# Shaping a nanobody against a tetracyclin repressor-like protein

A tyrosine with acidic residues nearby marks a mostly helical site on our target, a tetracyclin repressor-like C-terminal domain-containing protein from Cytophagia. All structures and binding effects here are computed, so experiments might show something different.

Target sequence: MEKEAKSPKAKTGAKKPQSADIRAKYKDHVLENGAAPSSFFLFAKSLKLKEEDLYEFYNSFESIEKGIWHDFVNSTIQAIESEKVYEEYSVREKLLAFYYTLIEELKRNRSYILWQMQAVKHPTTTPYFLKAFKSEFLSWANNLVIEGKDTDEIANRPFISDRYGEAMWVQTLFILNFWHKDESKGFEKTDAAIEKAVNLAFDLMGRGAVDSLLDLAKFIYQSKKEA

Starting nanobody: EVQLVESGGGTVQPGGSLRLSCEVSGTIFFIYNGGWDRQAPGKQRELVATINAVGYTDYADSVKGRFAISRDKDKNTVYLEMNNLKPEDTAVYYCDVRLYDFSSSRVLHSWGQGTQVTVSS

Numbering runs sequentially along each chain, and both chains have a Tyr100. The binder meets the target through its loops, CDR1, CDR2 and CDR3, and part of its framework. Each round modifies the reference, meaning the best design so far, and is compared with it.

1. What happens with F30H, N33P, V54S and V107P together? In CDR1, Phe30 lies against target Ile80, Glu83, Tyr89, Ala97 and Thr101, and Asn33 hydrogen-bonds to target Glu104. CDR2's Val54 meets target Ser75 and Ala79, and CDR3's Val107 meets target Tyr100 and Asp191. The variant is predicted to bind far more weakly. It has no reliable pose, so lost nonpolar contact and proline strain are only possible explanations.

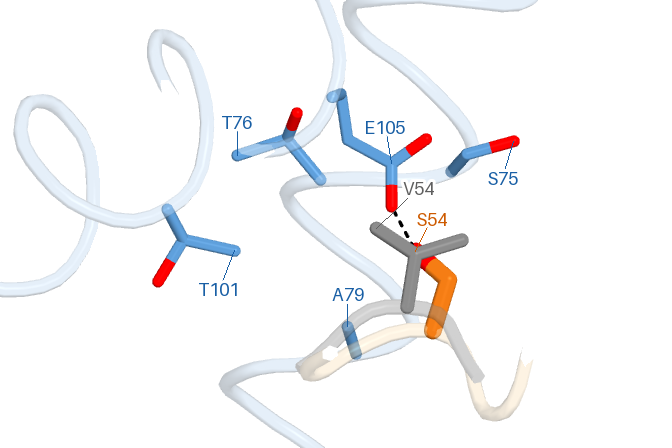
V54S, with the old side chain gray, the new one orange, and target residues including Ser75 and Ala79 blue. Dashes in these pictures mark polar contacts in a single prediction; some don't hold up in repeat predictions, and the text doesn't count them.

2. Does F29V matter, given that this CDR1 phenylalanine only grazes target Tyr89? It is predicted to be neutral, and the reference stays. Valine grazes the same residue, suggesting that the ring contributes little, although binder Ile28 loses its contact with Tyr89 and binder Lys73 its salt bridge to target Glu83.

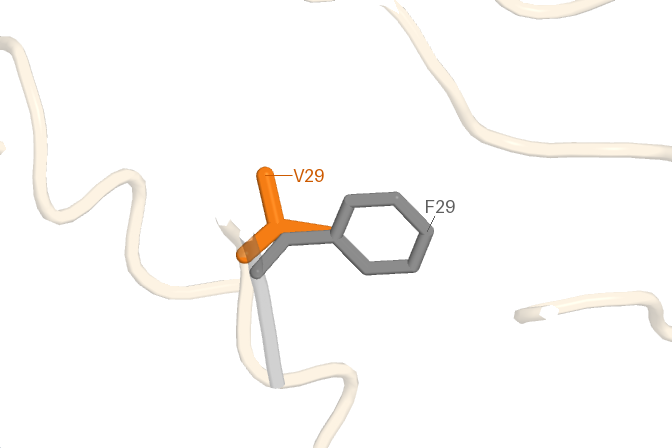
F29V, with no target residue near enough to draw.

3. What about N52I in CDR2, where asparagine just reaches target Glu104, Glu105 and Arg108? This substitution is expected to enhance affinity, and it enters the reference. Isoleucine rests against those residues, and binder Asp58 gains a salt bridge to target Arg108. Charged side chains have nonpolar stems, which probably suit isoleucine.

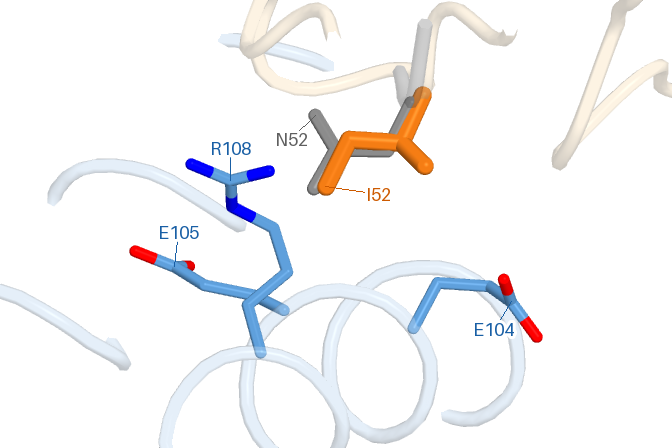
N52I beside target Glu104, Glu105 and Arg108.

4. How does S105L fare, at a CDR3 serine that brushes target Glu195? The modelled interaction gets weaker, so serine stays. Leucine makes the same marginal contact, which leaves the loss unexplained.

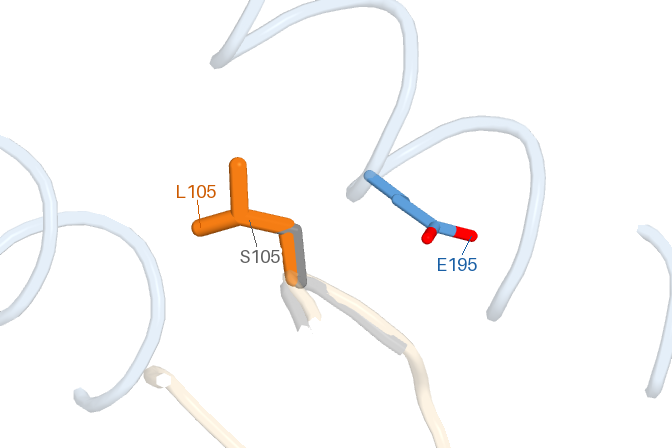
S105L near target Glu195.

5. What follows from F30P, Y56L, R98H and S105T? Binder Phe30 occupies the patch around target Ala97, and CDR2's Tyr56 leans on target Glu105 and Arg108. In CDR3, Arg98 skims target Gly186 and Asp191, and Ser105 skims target Glu195. Predicted affinity falls sharply, and the set is dropped. No dependable pose emerges, though replacing the Phe30 ring with proline is one plausible cause.

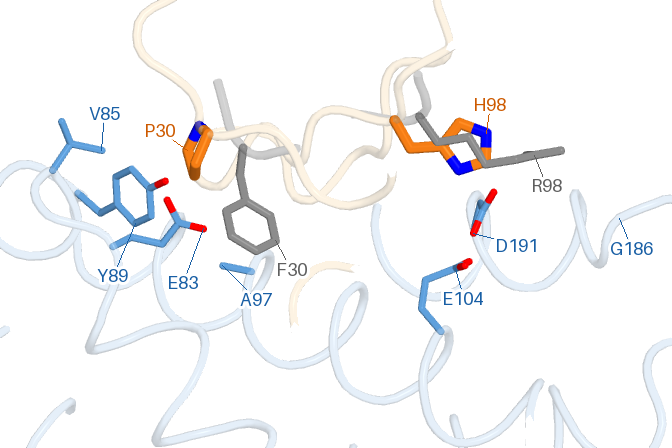
F30P and R98H laid onto the earlier pose, with target Tyr89, Ala97, Gly186 and Asp191.

6. What do N33G and F102I do, when binder Asn33 hydrogen-bonds to target Glu104 and CDR3's Phe102 covers target Tyr89, Glu93 and Leu96? The pair is predicted to be deleterious and is not kept. Glycine makes no lasting contact, isoleucine misses Leu96, and binder Lys73 loses polar links to target Ala79 and Glu83. Either smaller residue could be responsible, and a new salt bridge from binder Arg98 to target Glu104 apparently cannot compensate.

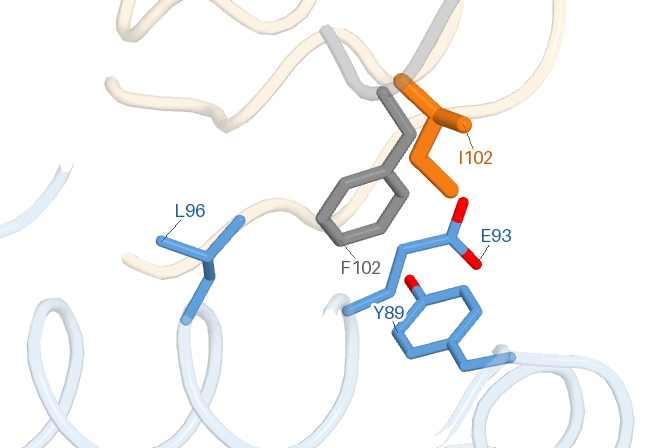
F102I with target Tyr89, Glu93 and Leu96.

7. How does CDR1 respond to I28S and F30Y, with Ile28 resting on target Tyr89 and Phe30 on the patch that includes target Thr101? This design is predicted to bind more tightly and becomes the reference. Ser28 merely grazes target Glu93, while Tyr30 keeps most of the ring's contacts and hydrogen-bonds to Thr101. Adding a hydroxyl without giving up the ring plausibly helps, but neither substitution is tested alone.

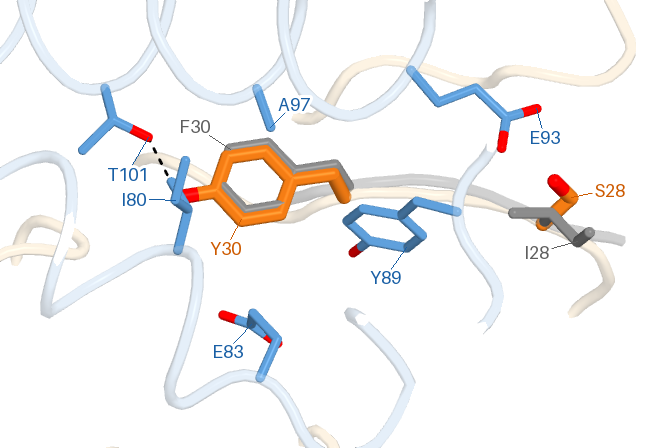
F30Y and I28S among target Ile80, Glu83, Tyr89, Glu93, Ala97 and Thr101.

8. Where do Y32P, I52T, L99F and V107P lead? CDR1's Tyr32 touches target Tyr100 and Glu104, and binder Ile52 touches target Glu104, Glu105 and Arg108. In CDR3, Leu99 has no stable partner, and Val107 meets target Tyr100 and Asp191. The combination is expected to reduce affinity and is set aside. The pose shifts, neither proline reaches target Tyr100, Thr52 only brushes Arg108, and Phe99 stays unengaged. Thinner packing and the loss of binder Asp58's salt bridge probably outweigh the contacts gained elsewhere.

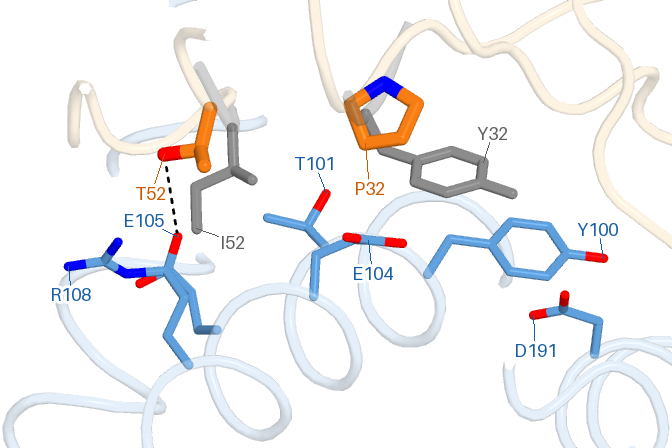
Y32P and I52T with target Tyr100, Glu104, Glu105 and Arg108.

9. What does F102V do alone, replacing the ring that spans target Tyr89, Glu93 and Leu96? The modelled interaction gets much weaker, and phenylalanine stays. Of those partners, valine retains only Glu93. Being hydrophobic seems insufficient here without the reach to cover Tyr89 and Leu96.

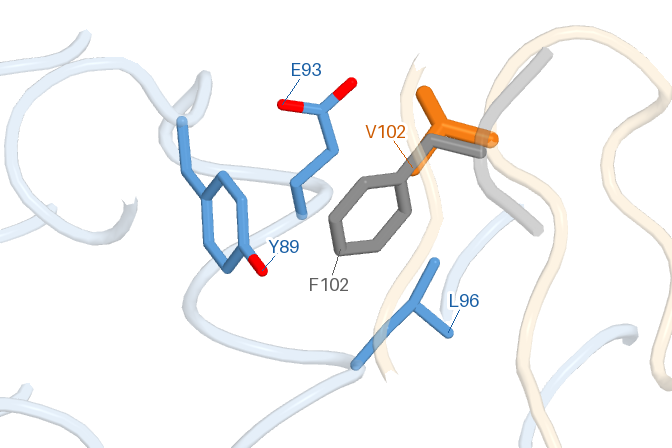
F102V with target Tyr89, Glu93 and Leu96.

10. What would you expect from F29Y, A53L, Y59R and F102W? Binder Phe29 skims target Tyr89, and binder Phe102 covers target Tyr89, Glu93 and Leu96. In CDR2, Ala53 lightly touches target Ala79 and Thr101, while Tyr59 has no regular contact. The set is predicted to be strongly deleterious and is discarded. Larger side chains at 53 and 102 might crowd the interface, but there is no trustworthy pose to confirm it.

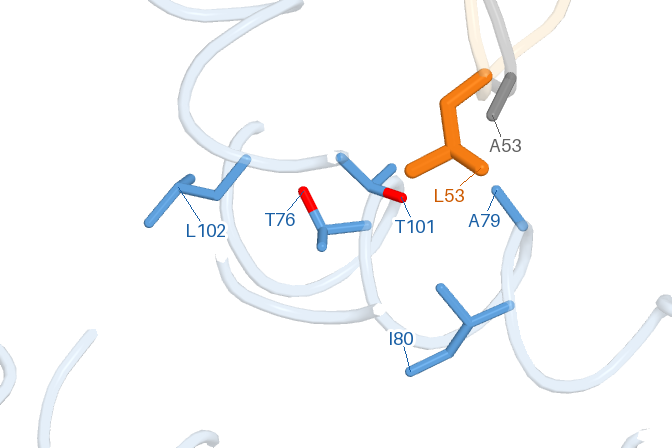
A53L laid onto the earlier pose, near target Thr76, Ala79, Ile80, Thr101 and Leu102.

11. And N33H, R98A, S105K and V107I? In the binder, Asn33 bonds to target Glu104, Arg98 now lacks a steady partner, Ser105 brushes target Arg92 and Glu195, and Val107 meets target Tyr100 and Asp191. Weaker binding is predicted, so the reference holds. His33 and Ile107 preserve the old contacts, and Ala98 makes none. Lys105 brings positive charge near Arg92, making repulsion a reasonable suspect.

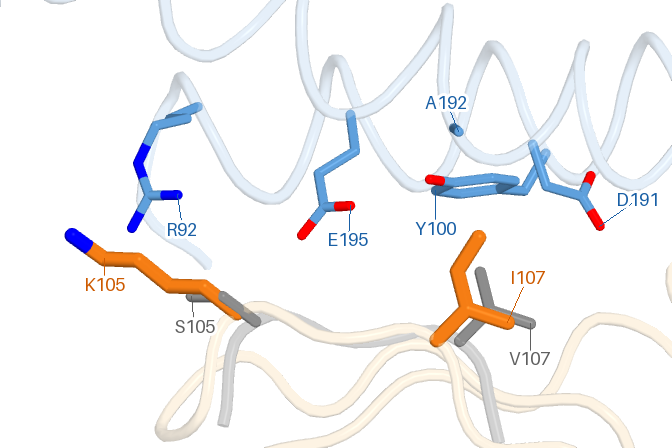
V107I and S105K with target Arg92, Tyr100, Asp191 and Glu195.

12. How about S105N, at that same serine beside target Arg92 and Glu195? Expected affinity is essentially unchanged, and the substitution is not kept. Asparagine hydrogen-bonds to Arg92, but the bond may only repay the cost of displacing water.

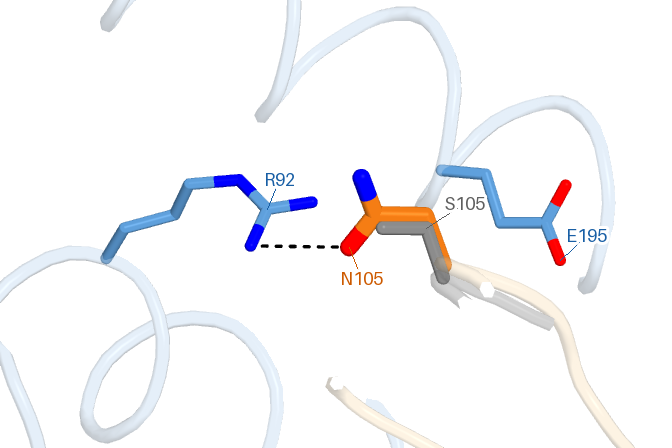
S105N beside target Arg92 and Glu195.

13. What comes of F29S, S103G, S105H and V107F? Binder Phe29 grazes target Tyr89. In CDR3, Ser103 has no lasting contact, Ser105 skims target Arg92 and Glu195, and Val107 rests on target Tyr100 and Asp191. The modelled interaction gets stronger, and all four enter the reference. The first three make little or no contact, whereas Phe107 extends to target Ala192 and Glu195, with a backbone hydrogen bond to the latter. Binder Tyr32 and Arg98 gain polar links to target Asp191, though some contacts around target Glu83 fade. The larger ring may drive the gain, but its effect is not isolated.

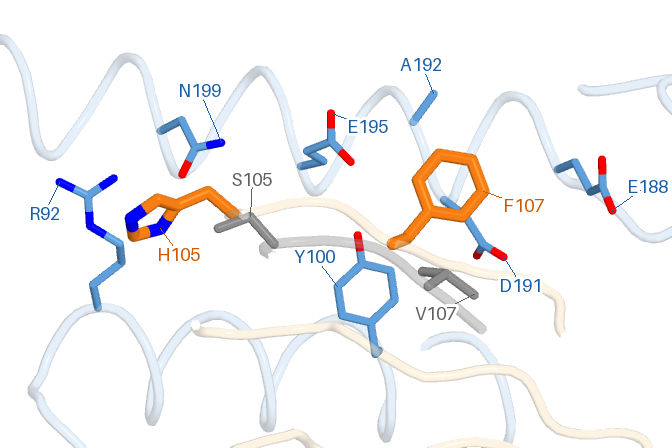
V107F and S105H with target Arg92, Tyr100, Asp191, Ala192, Glu195 and Asn199.

14. What results from I52R, A53P, Y100W and F102S? In CDR2, Ile52 lies against target Glu104 and Arg108, and Ala53 brushes target Ala79, Glu83 and Thr101. In CDR3, Tyr100 meets target Leu96, Tyr100 and Glu195, and Phe102 meets target Tyr89 and Glu93. These substitutions are expected to reduce affinity greatly, and none is kept. The pose is uncertain, although shrinking Phe102 is a likely contributor, given round 9.

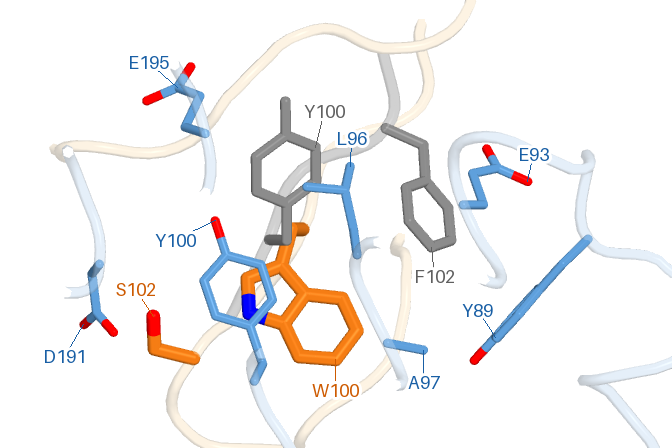
Y100W and F102S with target Tyr89, Glu93, Leu96, Tyr100 and Glu195.

15. What does Y100H change, where the binder's tyrosine sits against target Leu96, Tyr100 and Glu195? The prediction is neutral, and tyrosine stays. Histidine keeps those contacts and hydrogen-bonds to target Tyr100, while binder Arg98 bonds to the backbone of target Gly186. Either ring seems able to serve here.

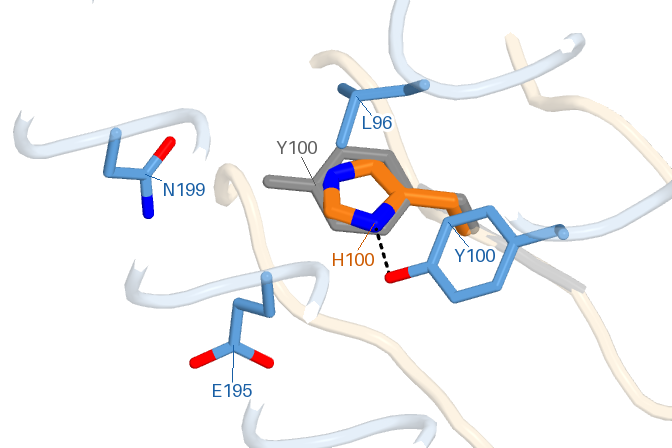
Y100H with target Leu96, Tyr100, Glu195 and Asn199.

The best design overall comes from round 13 and carries I28S, F29S, F30Y, N52I, S103G, S105H and V107F. It is predicted to bind far more tightly than the starting nanobody, with a confidently modelled interface.

Final sequence: EVQLVESGGGTVQPGGSLRLSCEVSGTSSYIYNGGWDRQAPGKQRELVATIIAVGYTDYADSVKGRFAISRDKDKNTVYLEMNNLKPEDTAVYYCDVRLYDFGSHRFLHSWGQGTQVTVSS

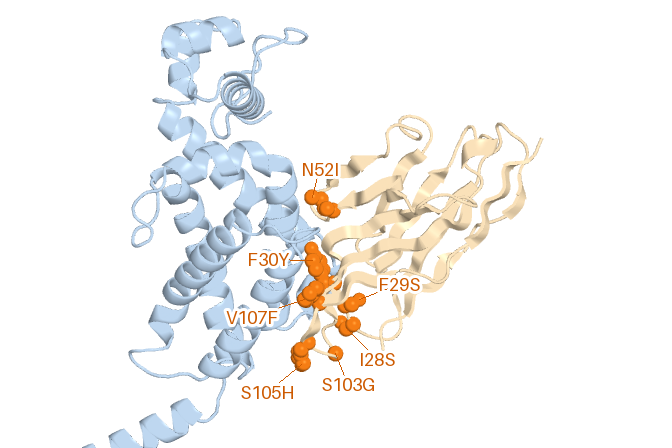
The final complex, with the target pale blue, the binder pale orange, and side chains that differ from the start as orange spheres.

So what does this target want? The predictions favor aromatic rings spread across the site: phenylalanine at binder position 102 against target Tyr89, and tyrosine or histidine at 100 against target Leu96 and Tyr100. They also favor tyrosine at 30 and phenylalanine at 107, though both arrive with other substitutions. At 52, they prefer isoleucine to asparagine against target Glu104 and Arg108.

Around this core, the favored model has binder Tyr32 and Asn33 hydrogen-bonding to target Asp191 and Glu104. Binder Arg71, Arg98 and Arg106 pair with target Glu83, Asp191 and Glu195, respectively, and binder Asp58 pairs with target Arg108. The predictions argue against shrinking binder Phe102 or placing leucine at 105. Less certainly, since the evidence comes from combined substitutions, they also disfavor lysine beside target Arg92 and prolines at the loops' contact positions.